# Reading a nanobody interface on a tail assembly protein

The nanobody studied here covers a mostly helical surface of a tail assembly protein. Small alanines lie among larger hydrophobic side chains and a glutamate, while neighbouring loops offer backbone groups for hydrogen bonding.

Target sequence: MTEDVIVKMEDMRTLRYCSRGVREFFERHNLDYSSFLQHGISGKELLSASGNDAMAAAAVEVAHGRKQ

Starting nanobody sequence: EVQLVESGGGVVQPGGSLRLSCAASGFTVSKNLMYWYRQAAGIERELIASITSYGFIGYVDSVKGRFTISRDNSENTMYLQMNSLRAEDTGLYYCAALIRDFSTGRYTEYWGQGTLVTVSS

Co-folded model of the target and the binder:
């Protein structure tokens, strides 16, 4: 799990997170939602900025599974 | 067949503790993303704790320092230790697993039936 991965909106959708909830999550953690929609976000950045939030941890797992 | 069965809910006073259990069958707990949701009446469910297939653990801010997610591979069971309970922790607690079918690449989310936690004075 040490290899970084890019988390994308499709990973959030796999977890059934809604767009509004994801936007609010990004805003709460001072993350750039528009950049996320365009480029994704590194899993390491998502975890660090969110303080290892449960939502971020789950999203990183799904992104790793997608890469395979 | 994948099954998740929660237990350990009950009525407790503020400041009290409960330990929830999520007994799993049909898959290996330690090899899959697992998590706890909770849902209060009239509110969307909230993802409160996750443990990844790699053992990484995350929490929502409102439970950090009070709740601890863990798993016991010999019992194929995930746990949620809930300490310093507050009235706002009242709700129906569900365990869930996200399992990938390698033959199709599809994810399926499985949920338990839920166990009720009531925190009241």
């Amino acid at each position: 799990m040490t290899e970084d991965v890019i988390v994308k909106m499709e990973d959030m959708r796999t977890l059934r997170y809604c767009s509004r909830g994801v936007r609010e999550f990004f805003e709460r953690h001072n993350l750039d939602y528009s950049s996320f929609l365009q480029h994704g976000i590194s899993g390491k950045e998502l975890l660090s900025a969110s303080g290892n939030d449960a939502m971020a941890a789950a999203a990183v797992e799904v992104a790793h599974g997608r890469k395979q | 067949e994948v099954q998740l069965v929660e237990s350990g809910g009950g009525v407790v006073q503020p400041g009290g503790s409960l330990r929830l259990s999520c007994a799993a069958s049909g898959f290996t707990v330690s090899k899959n993303l697992m998590y706890w949701y909770r849902q209060a009446a009239g509110i969307e469910r909230e993802l409160i704790a996750s443990i990844t297939s790699y053992g990484f653990i995350g929490y929502v801010d409102s439970v950090k320092g009070r709740f601890t997610i863990s798993r016991d591979n010999s019992e194929n069971t995930m746990y949620l230790q809930m300490n310093s309970l507050r009235a706002e922790d009242t709700g129906l607690y569900y365990c869930a697993a996200l399992i990938r079918d390698f033959s199709t690449g599809r994810y399926t989310e499985y949920w338990g039936q839920g166990t009720l936690v009531t925190v009241s004075s």

Nothing here is tested at the bench: the structures and all effects on binding are computed predictions. Residues are numbered sequentially along each chain, not by an antibody scheme. Each step alters the template, the best design so far, and is ranked against it. Substitutions are always in the binder, whose variable loops are CDR1, CDR2 and CDR3.

## Step 1: p.Leu33Val

Leu33 in CDR1 rests against target Ala58 and Glu61. What happens when it is shortened to valine?

Result: The variant ranks far lower, and Leu33 stays. No reliable binding arrangement emerges, but valine may lack the reach to meet this helix.

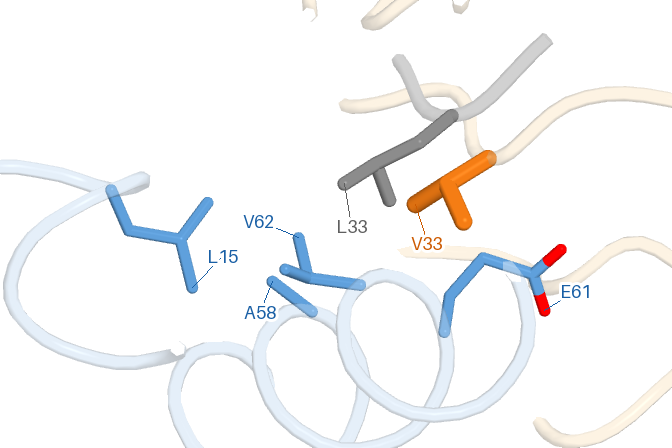
The p.Leu33Val substitution, with the old side chain in gray, the new one in orange, and target Leu15, Ala58, Glu61 and Val62 in blue. The close-ups each come from a single predicted structure, whose polar contacts are dashed; a bond that most other predictions lack is treated as absent in the text.

## Step 2: p.Arg100Ser

Arg100 in CDR3 hydrogen-bonds to the backbone of target Gly65. How does serine, a much smaller hydrogen-bond donor, compare?

Result: It ranks far lower and is set aside. The binder's placement is uncertain, though serine is plausibly too short to span the gap that arginine bridges.

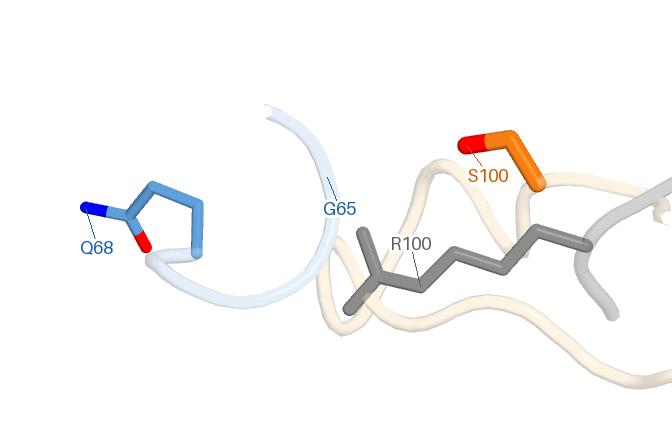
The p.Arg100Ser substitution beside target Gly65 and Gln68.

## Step 3: p.Gly58Arg

Gly58 in CDR2 only grazes target Asn52, Asp53, Ala54 and Ala57. What does a long, positively charged arginine do here?

Result: The design ranks far lower, so glycine remains. The complex cannot be modelled with confidence. Although the nearby aspartate offers an opposite charge, there is probably too little room for the side chain.

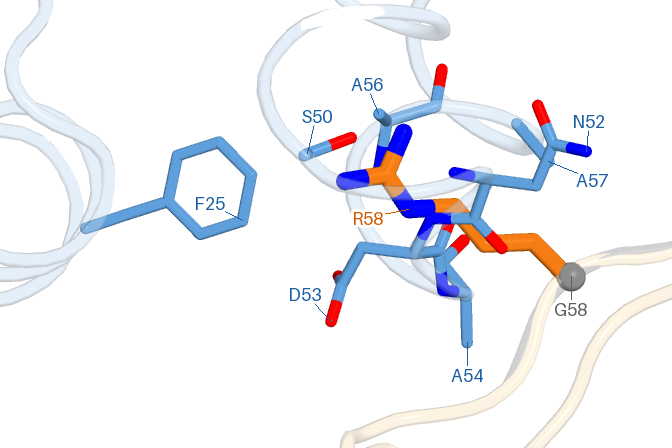
The p.Gly58Arg variant laid onto the template's pose, near target Asn52, Asp53, Ala54 and Ala57.

## Step 4: p.Tyr54Ile

Tyr54 in CDR2 lightly brushes target Glu61 and His64. How does the branched hydrocarbon of isoleucine fare in place of its ring?

Result: Isoleucine ranks far lower, leaving the template unchanged. There are no dependable new contacts to inspect, but a flat ring may matter more here than its light touch suggests.

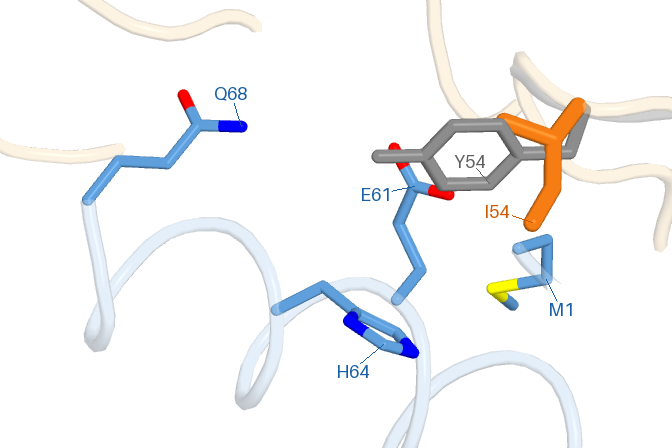
The p.Tyr54Ile variant laid onto the template's pose, with target Met1, Glu61, His64 and Gln68.

## Step 5: p.Thr52Ile

Thr52 in CDR2 sits against target Ala57 and Glu61. What follows if isoleucine keeps the branching but replaces the hydroxyl with a larger, nonpolar group?

Result: The variant ranks lower and is dropped. Its position on the target is unresolved, so either extra bulk or the missing hydroxyl could be responsible.

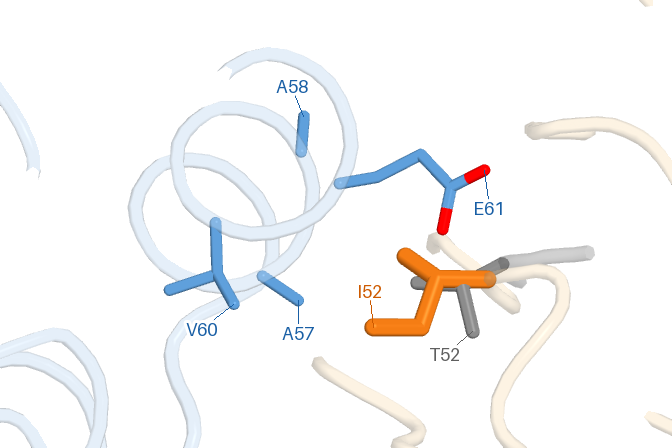
The p.Thr52Ile substitution with target Ala57, Ala58, Val60 and Glu61.

## Step 6: p.Leu33Ile + p.Tyr54Met

Binder Leu33 contacts target Ala58 and Glu61, while binder Tyr54 skims target Glu61 and His64. What comes of pairing leucine's isomer with a flexible methionine?

Result: Together they rank far lower, and neither is kept. No trustworthy model of the complex results. Altered branching at 33, loss of the ring at 54, or both may be the cause.

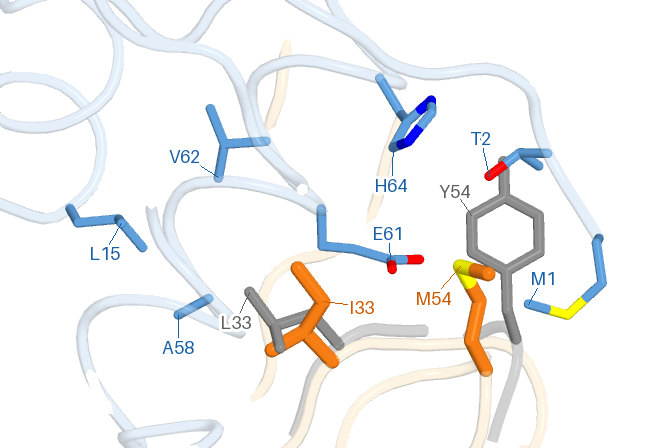
The p.Leu33Ile + p.Tyr54Met pair among target Met1, Leu15, Ala58, Glu61 and His64.

## Step 7: p.Tyr54Phe + p.Phe102Arg

Binder Tyr54 has only glancing contact with target Glu61 and His64, and Phe102 in CDR3 has no consistent partner. What if the first loses its hydroxyl and the second becomes arginine?

Result: This pair ranks higher, and both substitutions enter the template. Phe54 lies against target Met1, Glu61 and His64, whereas Arg102 makes no lasting contact. The ring may settle closer without its hydroxyl, but the two contributions cannot be separated.

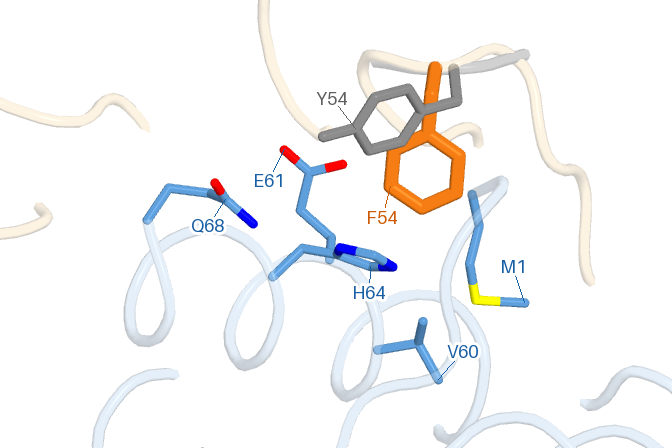
The p.Tyr54Phe substitution with target Met1, Val60, Glu61 and His64.

## Step 8: p.Val29Ile + p.Phe54Tyr

Val29 in CDR1 does not regularly touch the target, while binder Phe54 meets target Met1, Glu61 and His64. How does the design respond to enlarging the valine and restoring the ring's hydroxyl?

Result: It ranks lower, so Val29 and Phe54 remain. The binding geometry is uncertain. A penalty for the hydroxyl would agree with step 7, although Ile29 may also contribute.

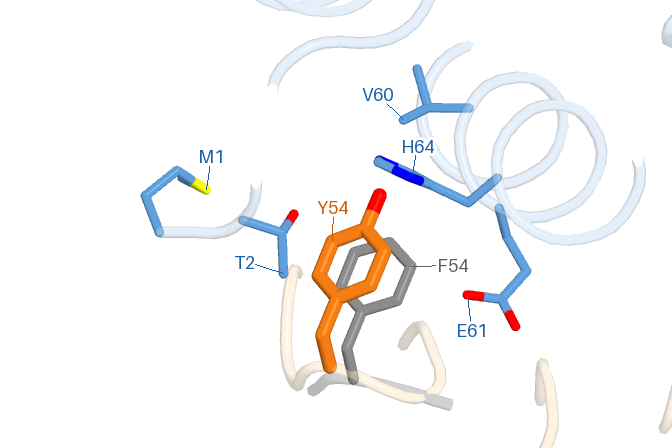
The p.Phe54Tyr substitution near target Met1, Val60, Glu61 and His64.

## Step 9: p.Leu33Thr + p.Phe56Pro

Binder Leu33 leans on target Ala58 and Glu61, and Phe56 in CDR2 covers target Leu47, Asn52 and Ala57. What do a polar threonine and a rigid proline bring?

Result: The combination ranks far lower and is discarded. The binder cannot be placed reliably. Threonine may give up hydrophobic contact, and proline may distort the CDR2 backbone.

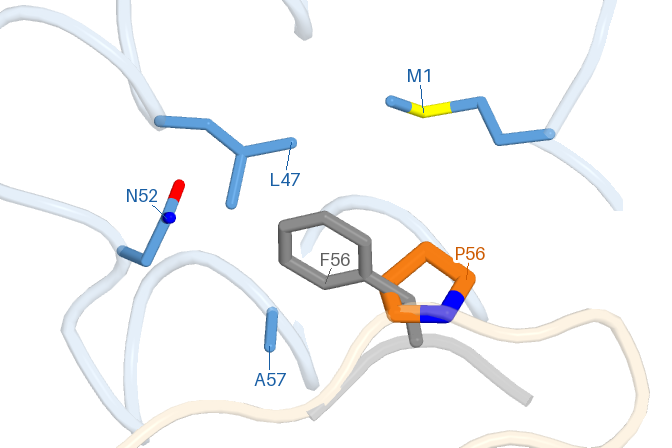
The p.Phe56Pro substitution, with the variant laid onto the template's pose, near target Met1, Leu47, Asn52 and Ala57.

## Step 10: p.Phe54Trp

Binder Phe54 still lies against target Met1, Glu61 and His64. How does this site take the larger double ring of tryptophan?

Result: Tryptophan ranks higher and joins the template. Trp54 packs against target Val60 and Glu61. Its broad face probably covers more of the helix, including the nonpolar stem of the glutamate.

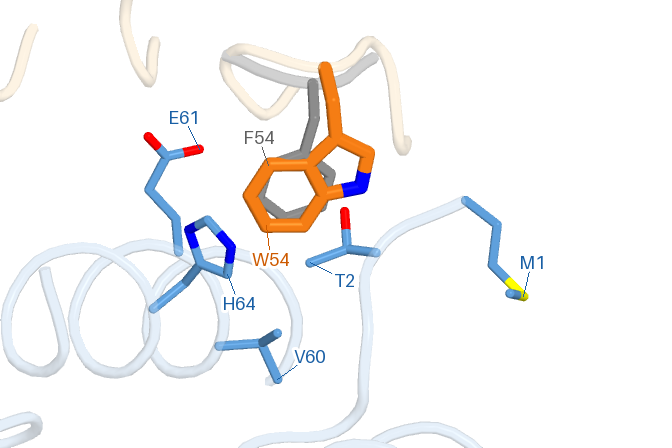
The p.Phe54Trp substitution alongside target Met1, Val60, Glu61 and His64.

## Step 11: p.Tyr107Phe + p.Glu109Asn

In CDR3, Tyr107 contacts target Thr14 and Val62. Binder Glu109, salt-bridged to target Arg16 in the starting design, now hardly reaches it. What is the effect of removing both a hydroxyl and a negative charge?

Result: The pair ranks lower and is not retained. Phe107 touches target Thr14, Val62 and Gly65, and Asn109 hydrogen-bonds to the target's Thr14 backbone. Binder Arg100 gains packing and a hydrogen bond with target Gln68, while binder Leu47 loses target Met55. These changes, mostly gains, do not readily explain the decline.

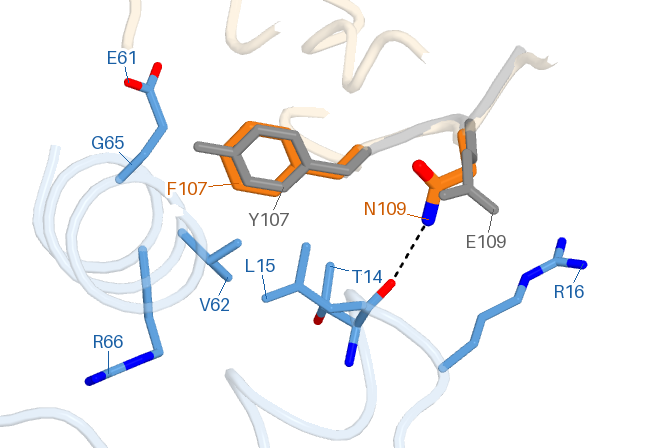
The p.Tyr107Phe + p.Glu109Asn pair with target Thr14, Arg16, Val62 and Gly65.

## Step 12: p.Phe56Leu

Binder Phe56 spans target Leu47, Asn52 and Ala57. What happens with leucine, which is also hydrophobic but smaller and not aromatic?

Result: The variant ranks far higher and becomes the template. Leu56 keeps target Leu47 and Ala57 but lets go of Asn52, and Leu98 in CDR3 now meets target Leu15. Leucine may fit this patch more neatly, letting the binder settle so that another loop engages more fully.

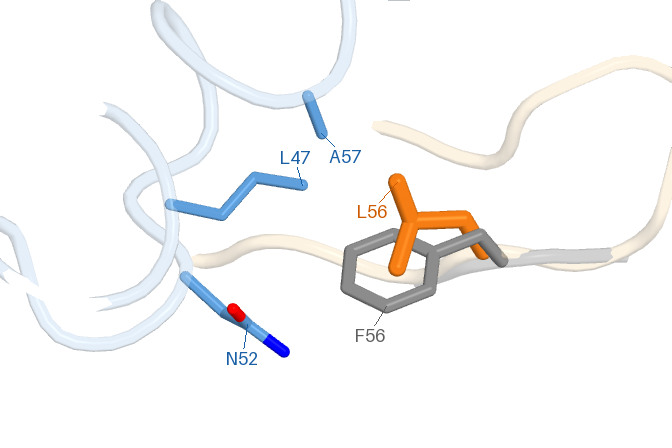
The p.Phe56Leu substitution beside target Leu47, Asn52 and Ala57.

## Step 13: p.Leu56Ile

Binder Leu56 nestles against target Leu47 and Ala57. Does it matter if isoleucine moves the branch one carbon nearer the backbone?

Result: The isomer ranks far lower, and Leu56 stays. Ile56 touches target Met1 and Leu47 but not Ala57, and binder Leu98 loses target Leu15. Binder Ile57 gains a backbone hydrogen bond to target Asn52, while binder Asp61 approaches the like-charged target Asp53. Together these suggest that the new shape shifts how the binder sits.

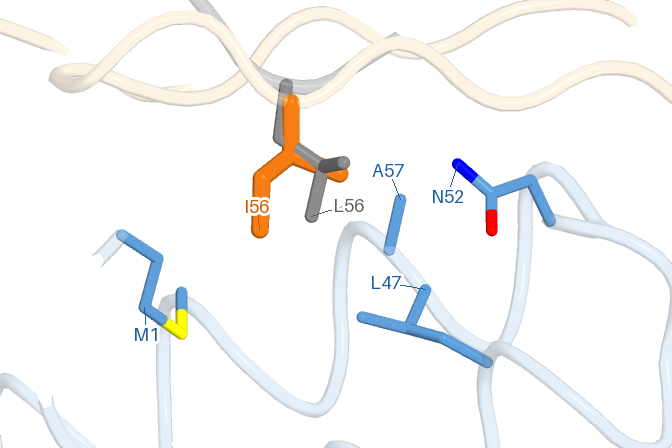
The p.Leu56Ile substitution with target Met1, Leu47, Asn52 and Ala57.

## Step 14: p.Leu33Asn + p.Tyr107Ala

Binder Leu33 meets target Ala58 and Glu61, and binder Tyr107 meets target Thr14 and Val62. What if the former becomes a polar amide and the latter a methyl group?

Result: This design ranks far lower, and the template stands. No convincing arrangement is predicted. Both substitutions remove nonpolar surface, so either could account for the fall.

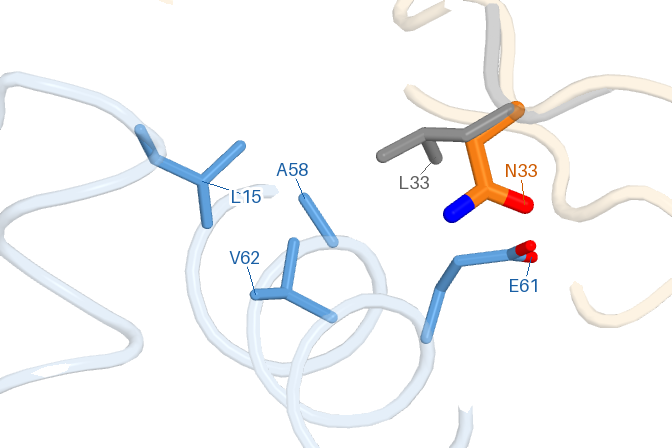
The p.Leu33Asn substitution, with the variant laid onto the template's pose, near target Leu15, Ala58, Glu61 and Val62.

## Step 15: p.Thr52Ser

Binder Thr52 touches target Ala57 and Glu61. How does serine compare, keeping the hydroxyl but omitting the methyl?

Result: Serine ranks far lower and is not adopted. Ser52 retains only target Glu61. Elsewhere, packing is lost between binder Leu47 and target Met55, binder Ser50 and target Ala54, and binder Trp54 and target Val60. The methyl probably helps seat CDR2, and step 5 suggests that a larger, wholly nonpolar side chain is no substitute.

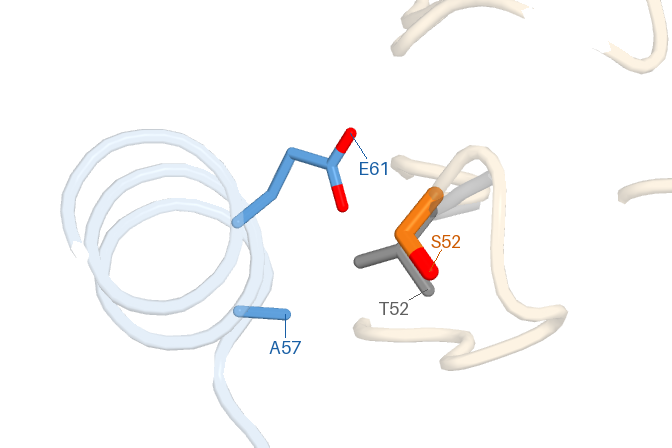
The p.Thr52Ser substitution next to target Ala57 and Glu61.

## Step 16: p.Gly58Val + p.Tyr107Phe

Binder Gly58 skirts target Asn52, Asp53, Ala54 and Ala57, while binder Tyr107 rests on target Thr14 and Val62. What follows from adding a branched side chain to one and taking the hydroxyl from the other?

Result: The variant ranks far lower, and neither substitution carries forward. Its orientation is in doubt. Crowding at 58 would agree with step 3, but Phe107 also appears in the lower-ranked pair of step 11.

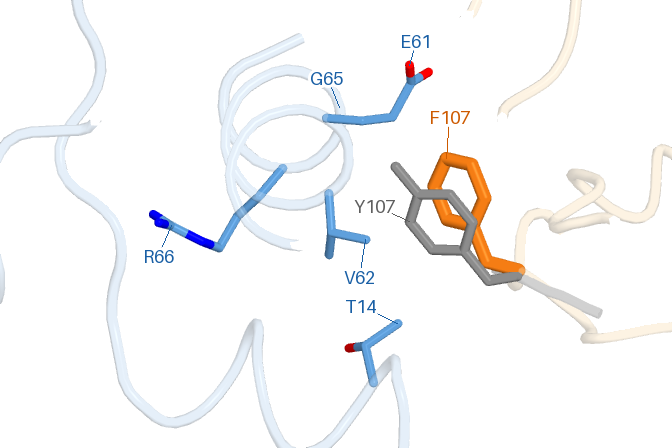
The p.Tyr107Phe substitution, with the variant laid onto the template's pose, near target Thr14, Val62 and Gly65.

## Step 17: p.Trp54Val

In the current template, binder Trp54 covers target Met1, Val60, Glu61 and His64. How does a compact valine perform there?

Result: Valine ranks far lower, so tryptophan remains. Val54 merely grazes target Thr2, and binder Leu98 parts from target Leu15. As with isoleucine in step 4, hydrophobicity without a broad ring seems insufficient.

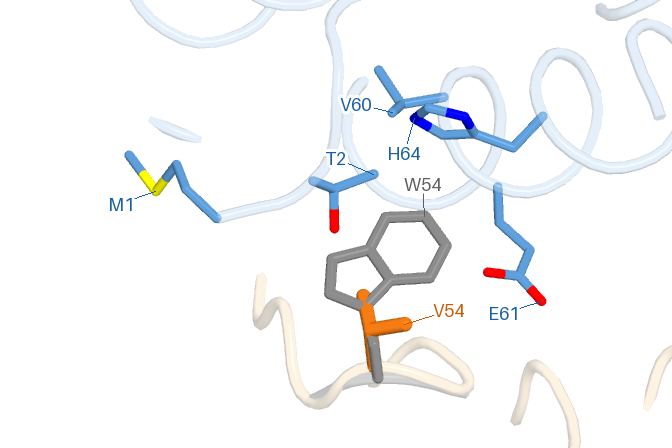
The p.Trp54Val substitution with target Met1, Thr2, Val60, Glu61 and His64.

## Step 18: p.Val29Ile + p.Trp54Phe

Binder Val29 has no regular target partner, while binder Trp54 contacts target Met1, Val60, Glu61 and His64. Where does a design with isoleucine at 29 and a single ring at 54 rank?

Result: It ranks lower, and the template is unchanged. Ile29 likewise finds no stable partner, and Phe54 keeps target Val60, Glu61 and His64 but loses Met1. Binder Leu56 gains target Val60, binder Leu98 loses target Leu15, and binder Asp61 nears the negative target Asp53. A cost from the smaller ring fits step 10, though an effect of Ile29 cannot be excluded.

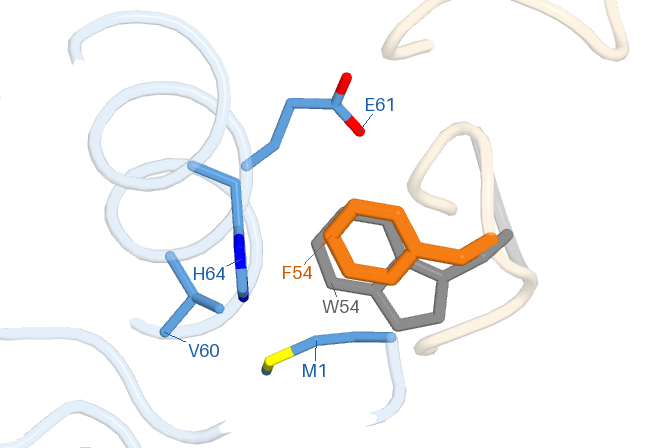
The p.Trp54Phe substitution beside target Met1, Val60, Glu61 and His64.

## The overall best: p.Tyr54Trp + p.Phe56Leu + p.Phe102Arg

The template from step 12 is the best of the series. It ranks far higher than the starting design, and its interface is predicted with confidence.

Final nanobody sequence: EVQLVESGGGVVQPGGSLRLSCAASGFTVSKNLMYWYRQAAGIERELIASITSWGLIGYVDSVKGRFTISRDNSENTMYLQMNSLRAEDTGLYYCAALIRDRSTGRYTEYWGQGTLVTVSS

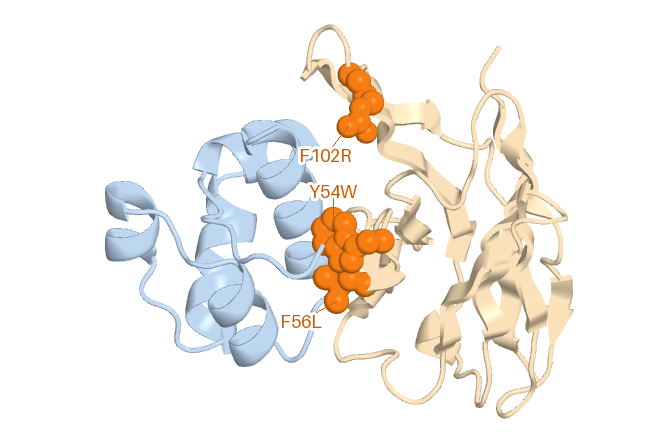
The whole final complex, with the target in pale blue, the binder in pale orange, and side chains that differ from the start as orange spheres.

## What this target wants from a binder

The predictions favor a closely fitted CDR2. Position 54 does best with a broad aromatic, tryptophan, over target Met1, Val60, Glu61 and His64. Position 56 prefers leucine against target Leu47 and Ala57, position 52 prefers threonine, and position 58 appears to need glycine. Beyond CDR2, the predictions favor keeping Leu33 against target Ala58 and Glu61, and the long Arg100 reaching the backbone of target Gly65. Tyr107, on target Thr14 and Val62, also seems worth keeping, although it is only ever changed in pairs. Arg102 is carried along without evidence of a benefit of its own.

Other modelled contacts go untested. Binder Ser50, Tyr59 and Lys64 hydrogen-bond to the target's backbone and binder Ser53 to target Glu61, while binder Leu47 and Leu98 add hydrophobic packing.

The predictions argue against small aliphatic residues at 54, added bulk at 58, shorter side chains at 33, 52 or 100, and isoleucine at 56. On this surface, predicted binding seems to depend on exact shape, down to the placement of a single methyl group.